# Refining an antibody Fv against an archaeal MoaD/ThiS protein

The starting design is an antibody Fv modelled against an archaeal MoaD/ThiS family protein, where it cradles the target's C-terminal tail and a neighbouring loop.

Target: MLVKVRAFAQFREILGKEMDMNIPEGSTVLSLLRSIGASSPAFREQAFAGSGGPNDYILLMINRKRIDPLNDLSILLNEGDELAIFPPVAGG

Starting design: VH: EVQLVESGGGVVQPGGSLRLSCAASGFTSRGLGSSWIRQAPGKGLEWVSGISTYSGYTYYRDSVKGRFTISRDNSRKTLYLQMNSLRAEDTAVYYCARRGVDDDTGKTEFYWGQGTTVTVSS VL: DIVMTQTPLSLPVTPGEPASISCRSNQDDEYGVNTGYTEWYLQKPGQSPRLLIYKASKRASGVPDRFSGSGAGTDFTLRISRVEAEDVGVYYCMQSSFTLSTFGQGTKVDIK

Predicted structure:
Amino acid sequence: MLVKVRAFAQFREILGKEMDMNIPEGSTVLSLLRSIGASSPAFREQAFAGSGGPNDYILLMINRKRIDPLNDLSILLNEGDELAIFPPVAGG
Amino acid sequence: EVQLVESGGGVVQPGGSLRLSCAASGFTSRGLGSSWIRQAPGKGLEWVSGISTYSGYTYYRDSVKGRFTISRDNSRKTLYLQMNSLRAEDTAVYYCARRGVDDDTGKTEFYWGQGTTVTVSS
Amino acid sequence: DIVMTQTPLSLPVTPGEPASISCRSNQDDEYGVNTGYTEWYLQKPGQSPRLLIYKASKRASGVPDRFSGSGAGTDFTLRISRVEAEDVGVYYCMQSSFTLSTFGQGTKVDIK
Repeated sequence: MLVKVRAFAQFREILGKEMDMNIPEGSTVLSLLRSIGASSPAFREQAFAGSGGPNDYILLMINRKRIDPLNDLSILLNEGDELAIFPPVAGG
Repeated sequence: EVQLVESGGGVVQPGGSLRLSCAASGFTSRGLGSSWIRQAPGKGLEWVSGISTYSGYTYYRDSVKGRFTISRDNSRKTLYLQMNSLRAEDTAVYYCARRGVDDDTGKTEFYWGQGTTVTVSS
Repeated sequence: DIVMTQTPLSLPVTPGEPASISCRSNQDDEYGVNTGYTEWYLQKPGQSPRLLIYKASKRASGVPDRFSGSGAGTDFTLRISRVEAEDVGVYYCMQSSFTLSTFGQGTKVDIK
């Protein structure tokens, strides 16, 4: 299934403005983020915790609706979903 | 155990310069960014400047742009604020602050130092 | 530029009673980023500020669960379910954009 990933602010330099990703059916927000982190060490350093998932200071949105980076990672993605990823603001 | 200790404050005439330092110790969290925040006597908090840990991007409030420079020395675990062309309205207690993430829980933290006093007077 | 307006500016309280502080931003954005990066701080007399709430509603480590934050769009609230004497001080909201951060004016909380 096809989903769109949009990066903002400093993450644009690391990931680009947006990318279309073809991911398996049944993929979660967590599996998508891990796939991005596997291909981008710089993103992983800024966005992840040592547990292998995102830290809670980044902002995540699915279809313009905020989700909790620690608690909402099991949300299933659907065809045409958009993930927006925002870094820590103004130097943290 | 964890500490942020500011130093370098003092009394200076208008147009003068000061360099503030903030030494970090005891942190086990991964740093996300650092900031300087000030508080003029009897007034509220005012964010002044920030620096992102990984990208190194710097940010400034308009009133200090061109006069203040934030920087970091990772080997000494020290944050700096170079303040030039100081004005009376820059008189304040200056705090440094550190945003981090706990690798075990993924939760953010934001610690502040004790502050250092800058007085700009004739 | 973001402007954060706190109300009230002064809040006399009785220990054991609830208290609320409101903070309103003059800006809304397409993605609600301001809501995502709204924080609350307490500065006790003679002390450095302490983070209470981040991302509008998340309690920082070591903050008692009598403190809670809520808000959407441009309106945010800090609530203390039962005020204790140690809760006196000045409370600040803060909101961030990708280029700067802005504090509200502060709310002084005192025992009646």

Residues are numbered sequentially along each chain, not by an antibody scheme, and binder residues are marked VH or VL. All structures and outcomes here come from prediction, and none has been checked by experiment.

The target's tail, Pro87 to Gly92, lies between the two chains. The VH CDR3 loop follows the target backbone at Gly50, Ser51 and Asp56, while side chains from both VH and VL surround target Tyr57. VL also covers a hydrophobic patch that includes target Phe8, Leu59 and Phe86.

## 1. VH D104G

With VH D104G, the design ranks far lower than the start, which remains the baseline. VH Asp104 in CDR3 only grazes target Ser51, yet the glycine variant cannot be placed on the target with confidence. So slight a contact does not explain the drop. Glycine may loosen a loop whose neighbouring residues have to line up with the target backbone.

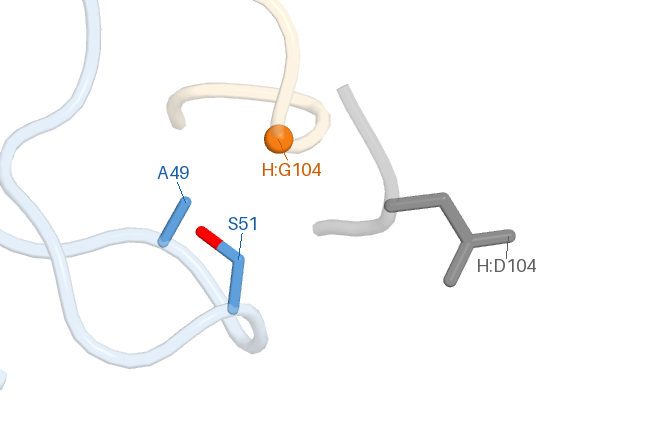
VH D104G laid onto the baseline pose, with the old side chain in gray, the new residue in orange, and target Ala49 and Ser51 in blue. Dashes in these pictures mark polar contacts in a single prediction; the text counts only contacts that most of the models share.

## 2. VL G36E and E39R

The pair VL G36E and E39R comes out behind in the prediction and is dropped. In the baseline, VL Gly36 brushes target Leu59 and Arg66, and VL Glu39 just reaches target Tyr57. The variant has no reliable pose. Adding a side chain at one site or reversing the charge at the other could disturb CDR1, but their effects cannot be separated.

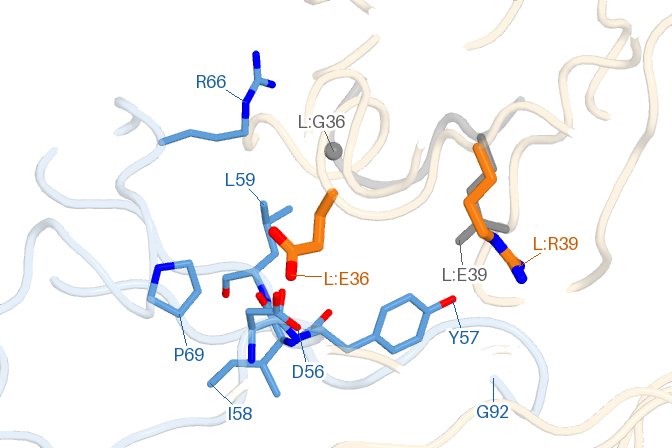
VL G36E and E39R laid onto the baseline pose, with target residues including Tyr57, Leu59 and Arg66.

## 3. VL Y31V

VL Y31V is predicted to be damaging, so the tyrosine stays. Its ring extends from CDR1 across target Phe8, Met61, Arg64 and Phe86, whereas the valine design finds no convincing placement. Valine is hydrophobic too, but probably too short to cover this broad, partly aromatic surface.

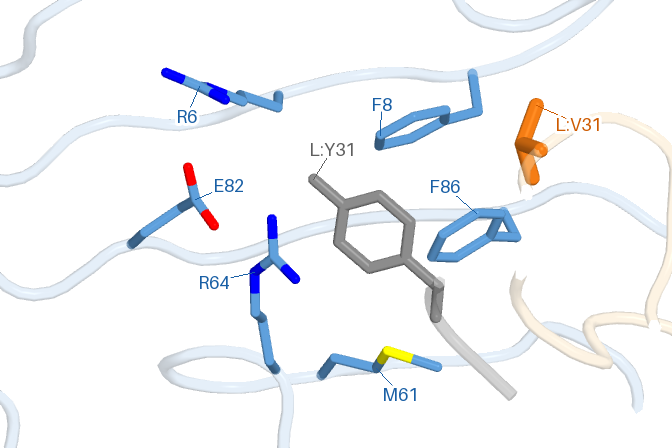
VL Y31V superimposed on the baseline pose, with target residues including Phe8, Met61, Arg64 and Phe86.

## 4. VH G106P

The modelled interface deteriorates sharply with VH G106P, and the baseline stands. VH Gly106 in CDR3 hydrogen bonds to target Asp56, backbone to backbone. With proline, the pose becomes uncertain. Proline lacks an amide hydrogen and restricts backbone angles, either of which could spoil this pairing.

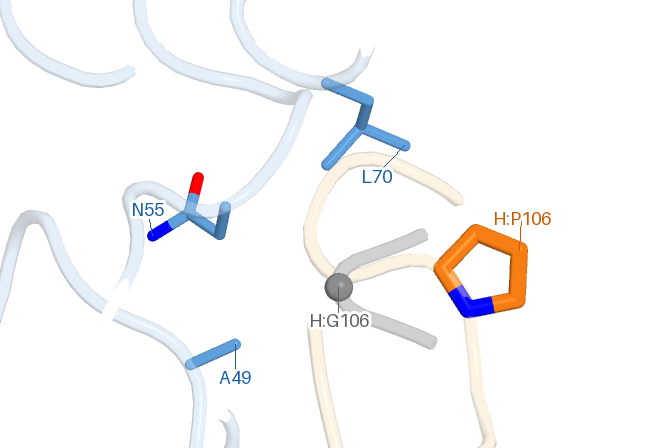
VH G106P laid onto the baseline pose near target Ala49, Asn55 and Leu70.

## 5. VH F110R

VH F110R ranks higher and becomes the baseline. The original CDR3 phenylalanine makes only marginal contact with target Gly92, while arginine hydrogen bonds to that residue's backbone. Gly92 ends the target chain, so a positively charged hydrogen bond donor plausibly suits its exposed oxygens better than a nonpolar ring does.

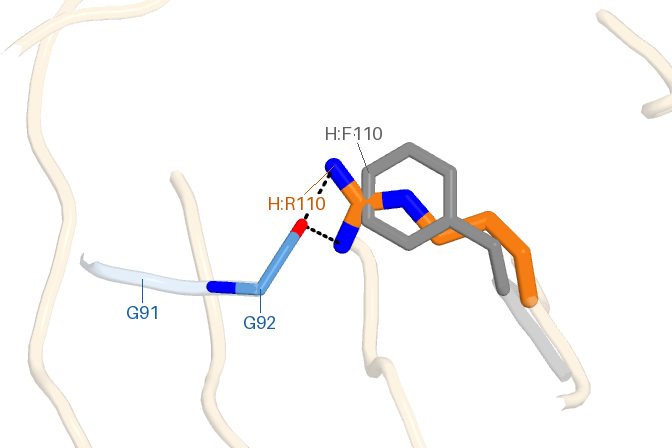
VH F110R beside target Gly91 and Gly92.

## 6. VH S52T

VH S52T is predicted to be tolerated, ranking about level with the baseline, and is not carried forward. Serine at this CDR2 site skims target Gly91, and threonine skims both Gly91 and Gln10. The hydroxyl is preserved, and the extra methyl group seems to fit without adding anything useful.

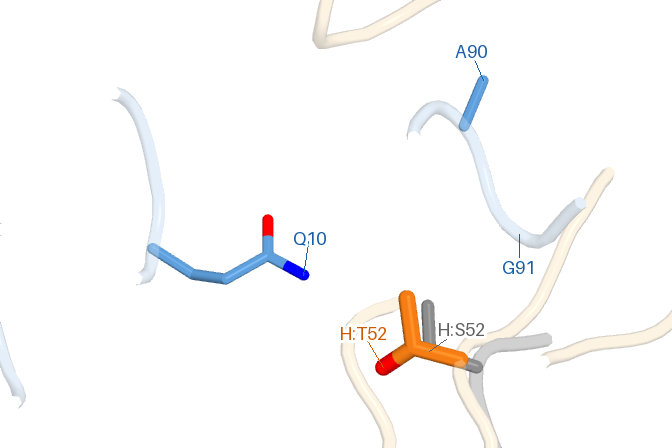
VH S52T with target Gln10, Ala90 and Gly91.

## 7. VH S34I

The VH S34I design is expected to be a much weaker binder and is set aside. VH Ser34 in CDR1 pairs its backbone with that of target Gly91, but no dependable pose emerges with isoleucine. Although that hydrogen bond does not use the side chain, a bulky, branched residue may keep the tail from coming close enough to form it.

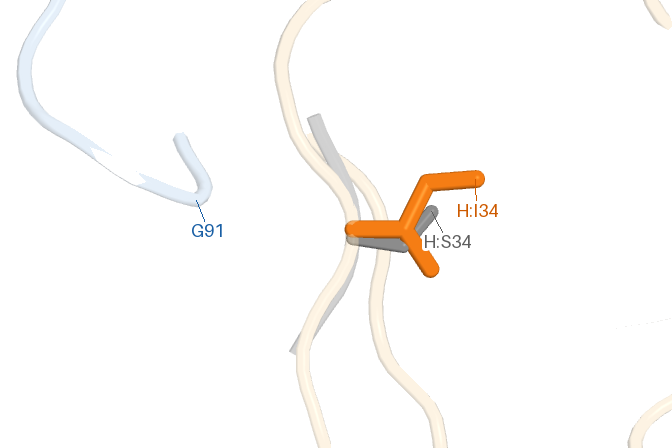
VH S34I superimposed on the baseline pose beside target Gly91.

## 8. VH Y57N and R99I

Together, VH Y57N and R99I leave the ranking essentially unchanged, and the baseline is kept. VH Tyr57 in CDR2 has no consistent target contact in this baseline, and asparagine only brushes target Gln10. In CDR3, isoleucine preserves the packing of VH Arg99 against target Tyr57, but loses the hydrogen bond to it and the contact with target Gly92.

Meanwhile, VH Thr108 gains a hydrogen bond to target Asp56, and VH Arg110 gains one to target Tyr57. Gains and losses may be cancelling out.

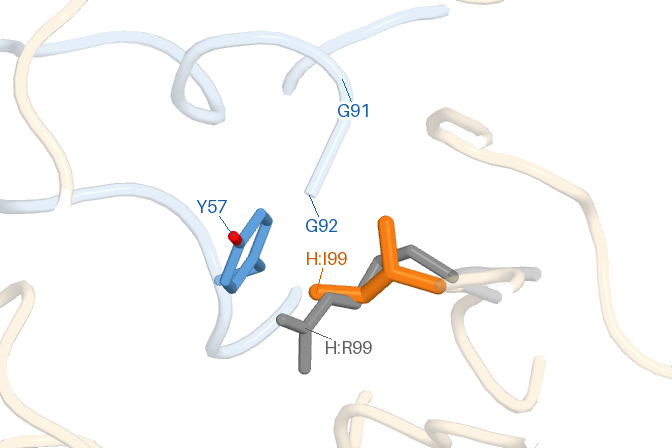
VH R99I with target Tyr57, Gly91 and Gly92.

## 9. VL S96Q

The modelled interface improves with VL S96Q, which joins VH F110R in the baseline. Serine at this CDR3 position rests against target Val89. Glutamine keeps that contact and adds hydrogen bonds to target Tyr57 and the backbone of Gly92. Its longer reach and amide group appear to let it bridge the target's loop and tail.

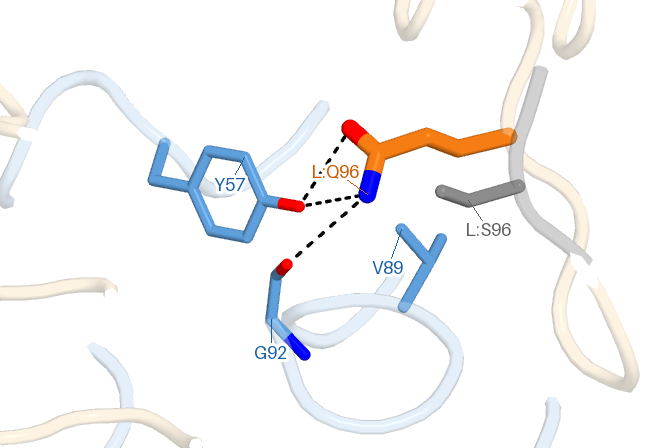
VL S96Q with target Tyr57, Val89 and Gly92.

## 10. VH S55H

VH S55H comes out far behind in the prediction and is discarded. The CDR2 serine lightly touches target Gln10, and histidine adds only glancing contacts with target Ile14 and Gln46. These contacts do not account for so large a loss, though the ring may be awkward to accommodate in the loop.

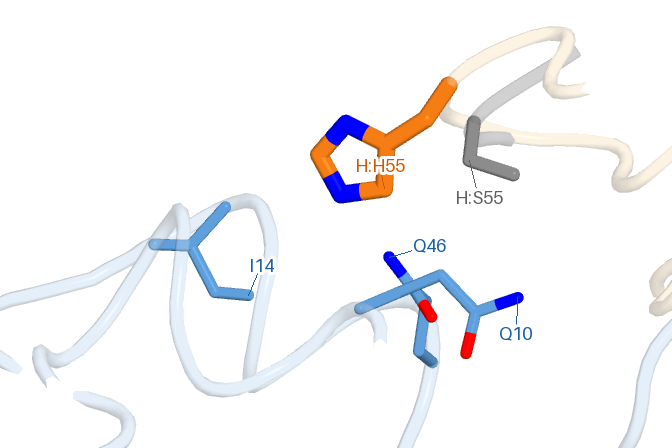
VH S55H near target Gln10, Ile14 and Gln46.

## 11. VH R99I

On its own, VH R99I ranks lower, so arginine stays. Both side chains lie against target Tyr57 and Gly92. Elsewhere, VH Thr108 gains a hydrogen bond to target Asp56, and VL Thr35 loses its packing against target Arg66. With local packing preserved, the cost may come from removing arginine's charged guanidinium group near the target's C-terminus.

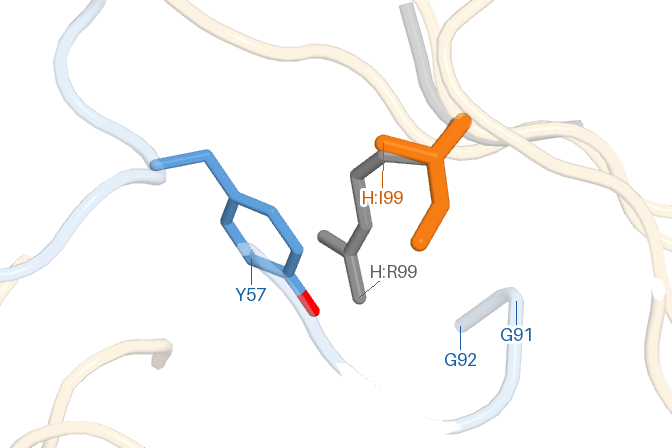
VH R99I beside target Tyr57, Gly91 and Gly92.

## 12. VH D103I

VH D103I is predicted to be severely damaging and is not kept. VH Asp103 in CDR3 pairs its backbone with target Gly50 and Ser51, while its side chain hydrogen bonds to the Gly50 backbone and nestles against that residue. The isoleucine design has no trustworthy pose. Isoleucine cannot supply the side-chain hydrogen bond, and its branching may also hinder the backbone pairing.

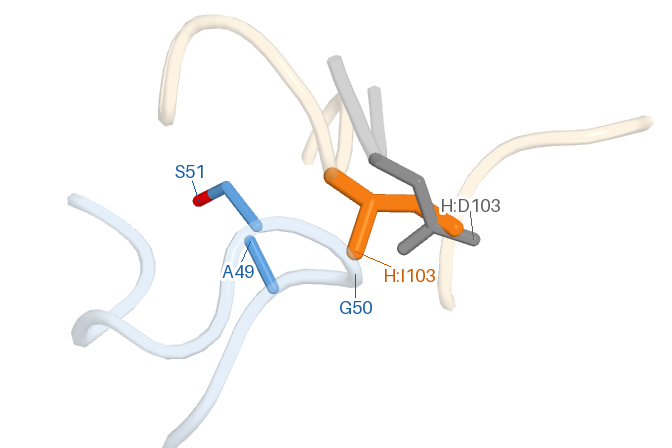
VH D103I laid onto the baseline pose with target Ala49, Gly50 and Ser51.

## 13. VH Y57N and VL T35A

Combining VH Y57N with VL T35A is predicted to be advantageous, and both enter the baseline. Going into this design, VH Tyr57 lies against target Gln10 and Glu13 and hydrogen bonds to the latter, whereas asparagine holds no lasting contact. In VL CDR1, alanine only grazes target Arg66, where threonine packs against it. VH Tyr54 gains contact with target Ala42, and VL Tyr31 loses contact with target Arg64.

These changes are mostly losses and do not explain the improvement. Smaller side chains might let the rest of the interface settle, but neither substitution is tested alone, so neither can take the credit.

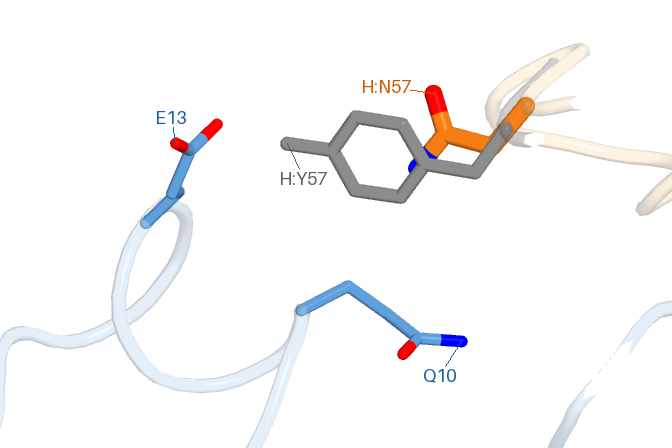
VH Y57N with target Gln10 and Glu13.

## 14. VH Y54W

With VH Y54W, the design is expected to be a weaker binder, and tyrosine is retained. That CDR2 tyrosine lies along a target helix at Ala42, Glu45 and Gln46. Tryptophan keeps only Gln46 of these and picks up target Ile14.

VL Lys55 gains a salt bridge to target Asp56, but VH Thr108 loses its backbone hydrogen bond to that residue, and VH Tyr59 no longer packs against target Gly91. The larger ring seems to fit the helix less well.

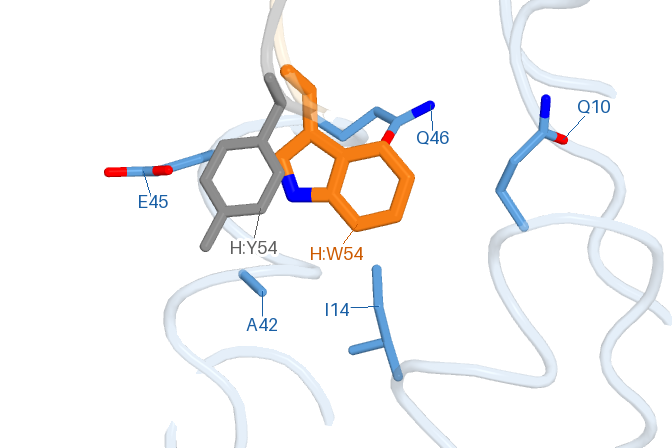
VH Y54W with target Gln10, Ile14, Ala42, Glu45 and Gln46.

## 15. VH T105D

VH T105D ranks lower, leaving the baseline as it is. Either residue at this CDR3 site scarcely reaches target Leu70. VL Ala35 gains a backbone hydrogen bond to target Arg66, while VH Tyr54 loses its packing against target Ala42. The local contacts offer no explanation, although another negative charge after a run of aspartates could alter the loop's shape.

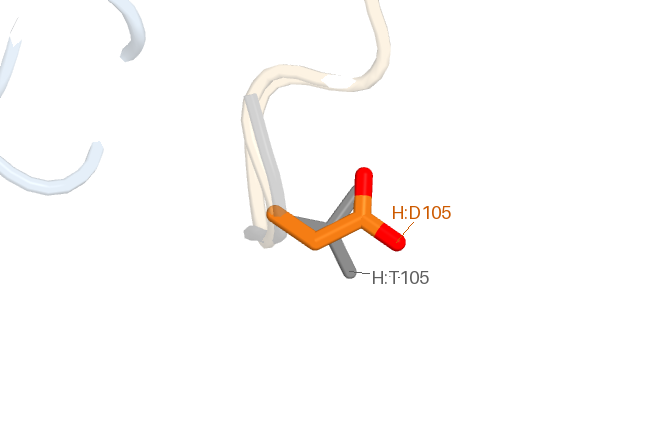
VH T105D, with no target residue close enough to be drawn.

## 16. VH R99K

The modelled interface deteriorates greatly with VH R99K, which is dropped. Lysine keeps arginine's packing against target Tyr57 and Gly92 and adds a hydrogen bond to Tyr57, while VL Lys55 gains a salt bridge to target Asp56. However, VH Tyr59 loses its packing against target Gly91, VH Thr108 its backbone hydrogen bond to target Asp56, and VL Gln96 its bond to the target Val89 backbone.

Since lysine and isoleucine each fall behind as single substitutions, neither charge nor packing seems sufficient. Arginine's particular shape may help keep the surrounding contacts aligned.

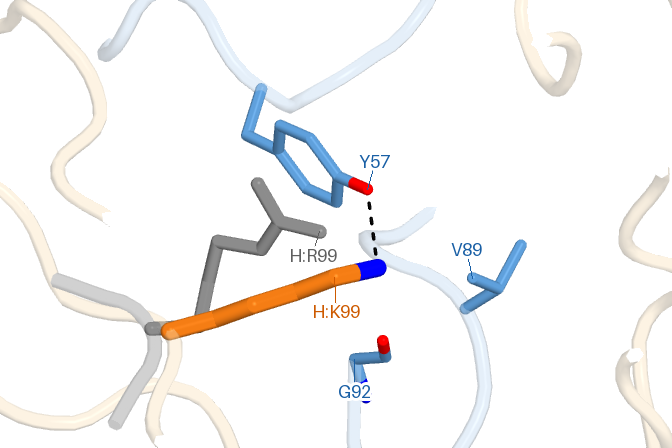
VH R99K with target Tyr57, Val89 and Gly92.

## 17. VH T108N and VL S97G

The design carrying VH T108N and VL S97G ranks far lower, and neither CDR3 substitution is kept. Asparagine still packs against target Tyr57, but trades threonine's backbone hydrogen bond with target Asp56 for a bond to the Tyr57 backbone. VL Ser97 brushes target Val89 and Ala90, and glycine brushes only Val89.

VL Lys55 and Lys58 gain contacts with target Asp56, while VL Gln96 loses its hydrogen bond to the target Val89 backbone. A shifted VH loop or a more flexible VL loop could be responsible.

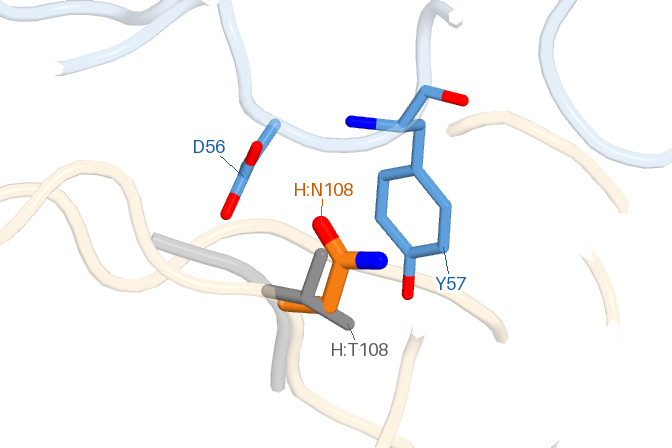
VH T108N beside target Asp56 and Tyr57.

## 18. VH D103E

VH D103E comes out about even in the prediction, so aspartate stays. Glutamate reproduces the backbone pairing with target Gly50 and Ser51, as well as the side-chain hydrogen bond and packing at Gly50. Set beside the isoleucine result, this suggests that a polar, acidic side chain matters more here than its exact length.

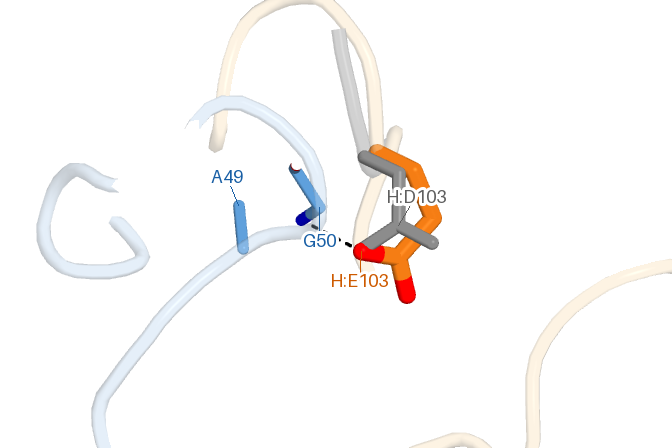
VH D103E with target Ala49 and Gly50.

## The resulting design

The best design overall is the baseline established in design 13. It carries VH Y57N and F110R with VL T35A and S96Q, ranks far higher than the start, and has a confidently predicted interface.

Final design: VH: EVQLVESGGGVVQPGGSLRLSCAASGFTSRGLGSSWIRQAPGKGLEWVSGISTYSGNTYYRDSVKGRFTISRDNSRKTLYLQMNSLRAEDTAVYYCARRGVDDDTGKTERYWGQGTTVTVSS VL: DIVMTQTPLSLPVTPGEPASISCRSNQDDEYGVNAGYTEWYLQKPGQSPRLLIYKASKRASGVPDRFSGSGAGTDFTLRISRVEAEDVGVYYCMQQSFTLSTFGQGTKVDIK

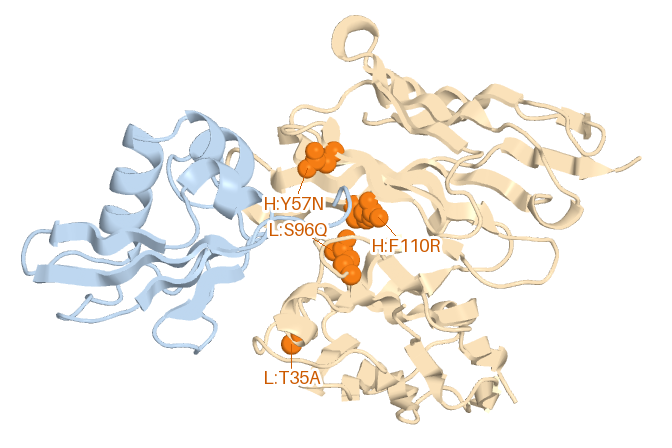
The whole final complex, with the target in pale blue, the binder in pale orange, and side chains that differ from the start as orange spheres.

## What this target wants from a binder

The predictions favor long hydrogen bond donors around the target's tail and Tyr57. VH Arg110 reaches the terminal backbone, VL Gln96 links the tail to target Tyr57, and VH Arg99 packs against both, outranking lysine and isoleucine. At VH 57 and VL 35, the smaller asparagine and alanine are favored as a pair.

Where backbone meets backbone, the models prefer a small serine at VH 34, glycine at VH 106 and either acidic residue at VH 103. Broader surfaces suit tyrosine, at VL 31 over target Phe8 and Phe86 and at VH 54 along the helix. VL Val33, Tyr37 and Phe98 complete the hydrophobic cover, and VL Tyr54, Lys55 and Lys58 engage target Asp56, though none of these is varied here.

The predictions argue against isoleucine or proline at the backbone pairing sites where they are tried, and against shrinking VL Tyr31 or enlarging VH Tyr54. They also call for care at VH Ser55, Asp104 and Thr105, which hardly touch the target yet rank higher than the replacement tried at each.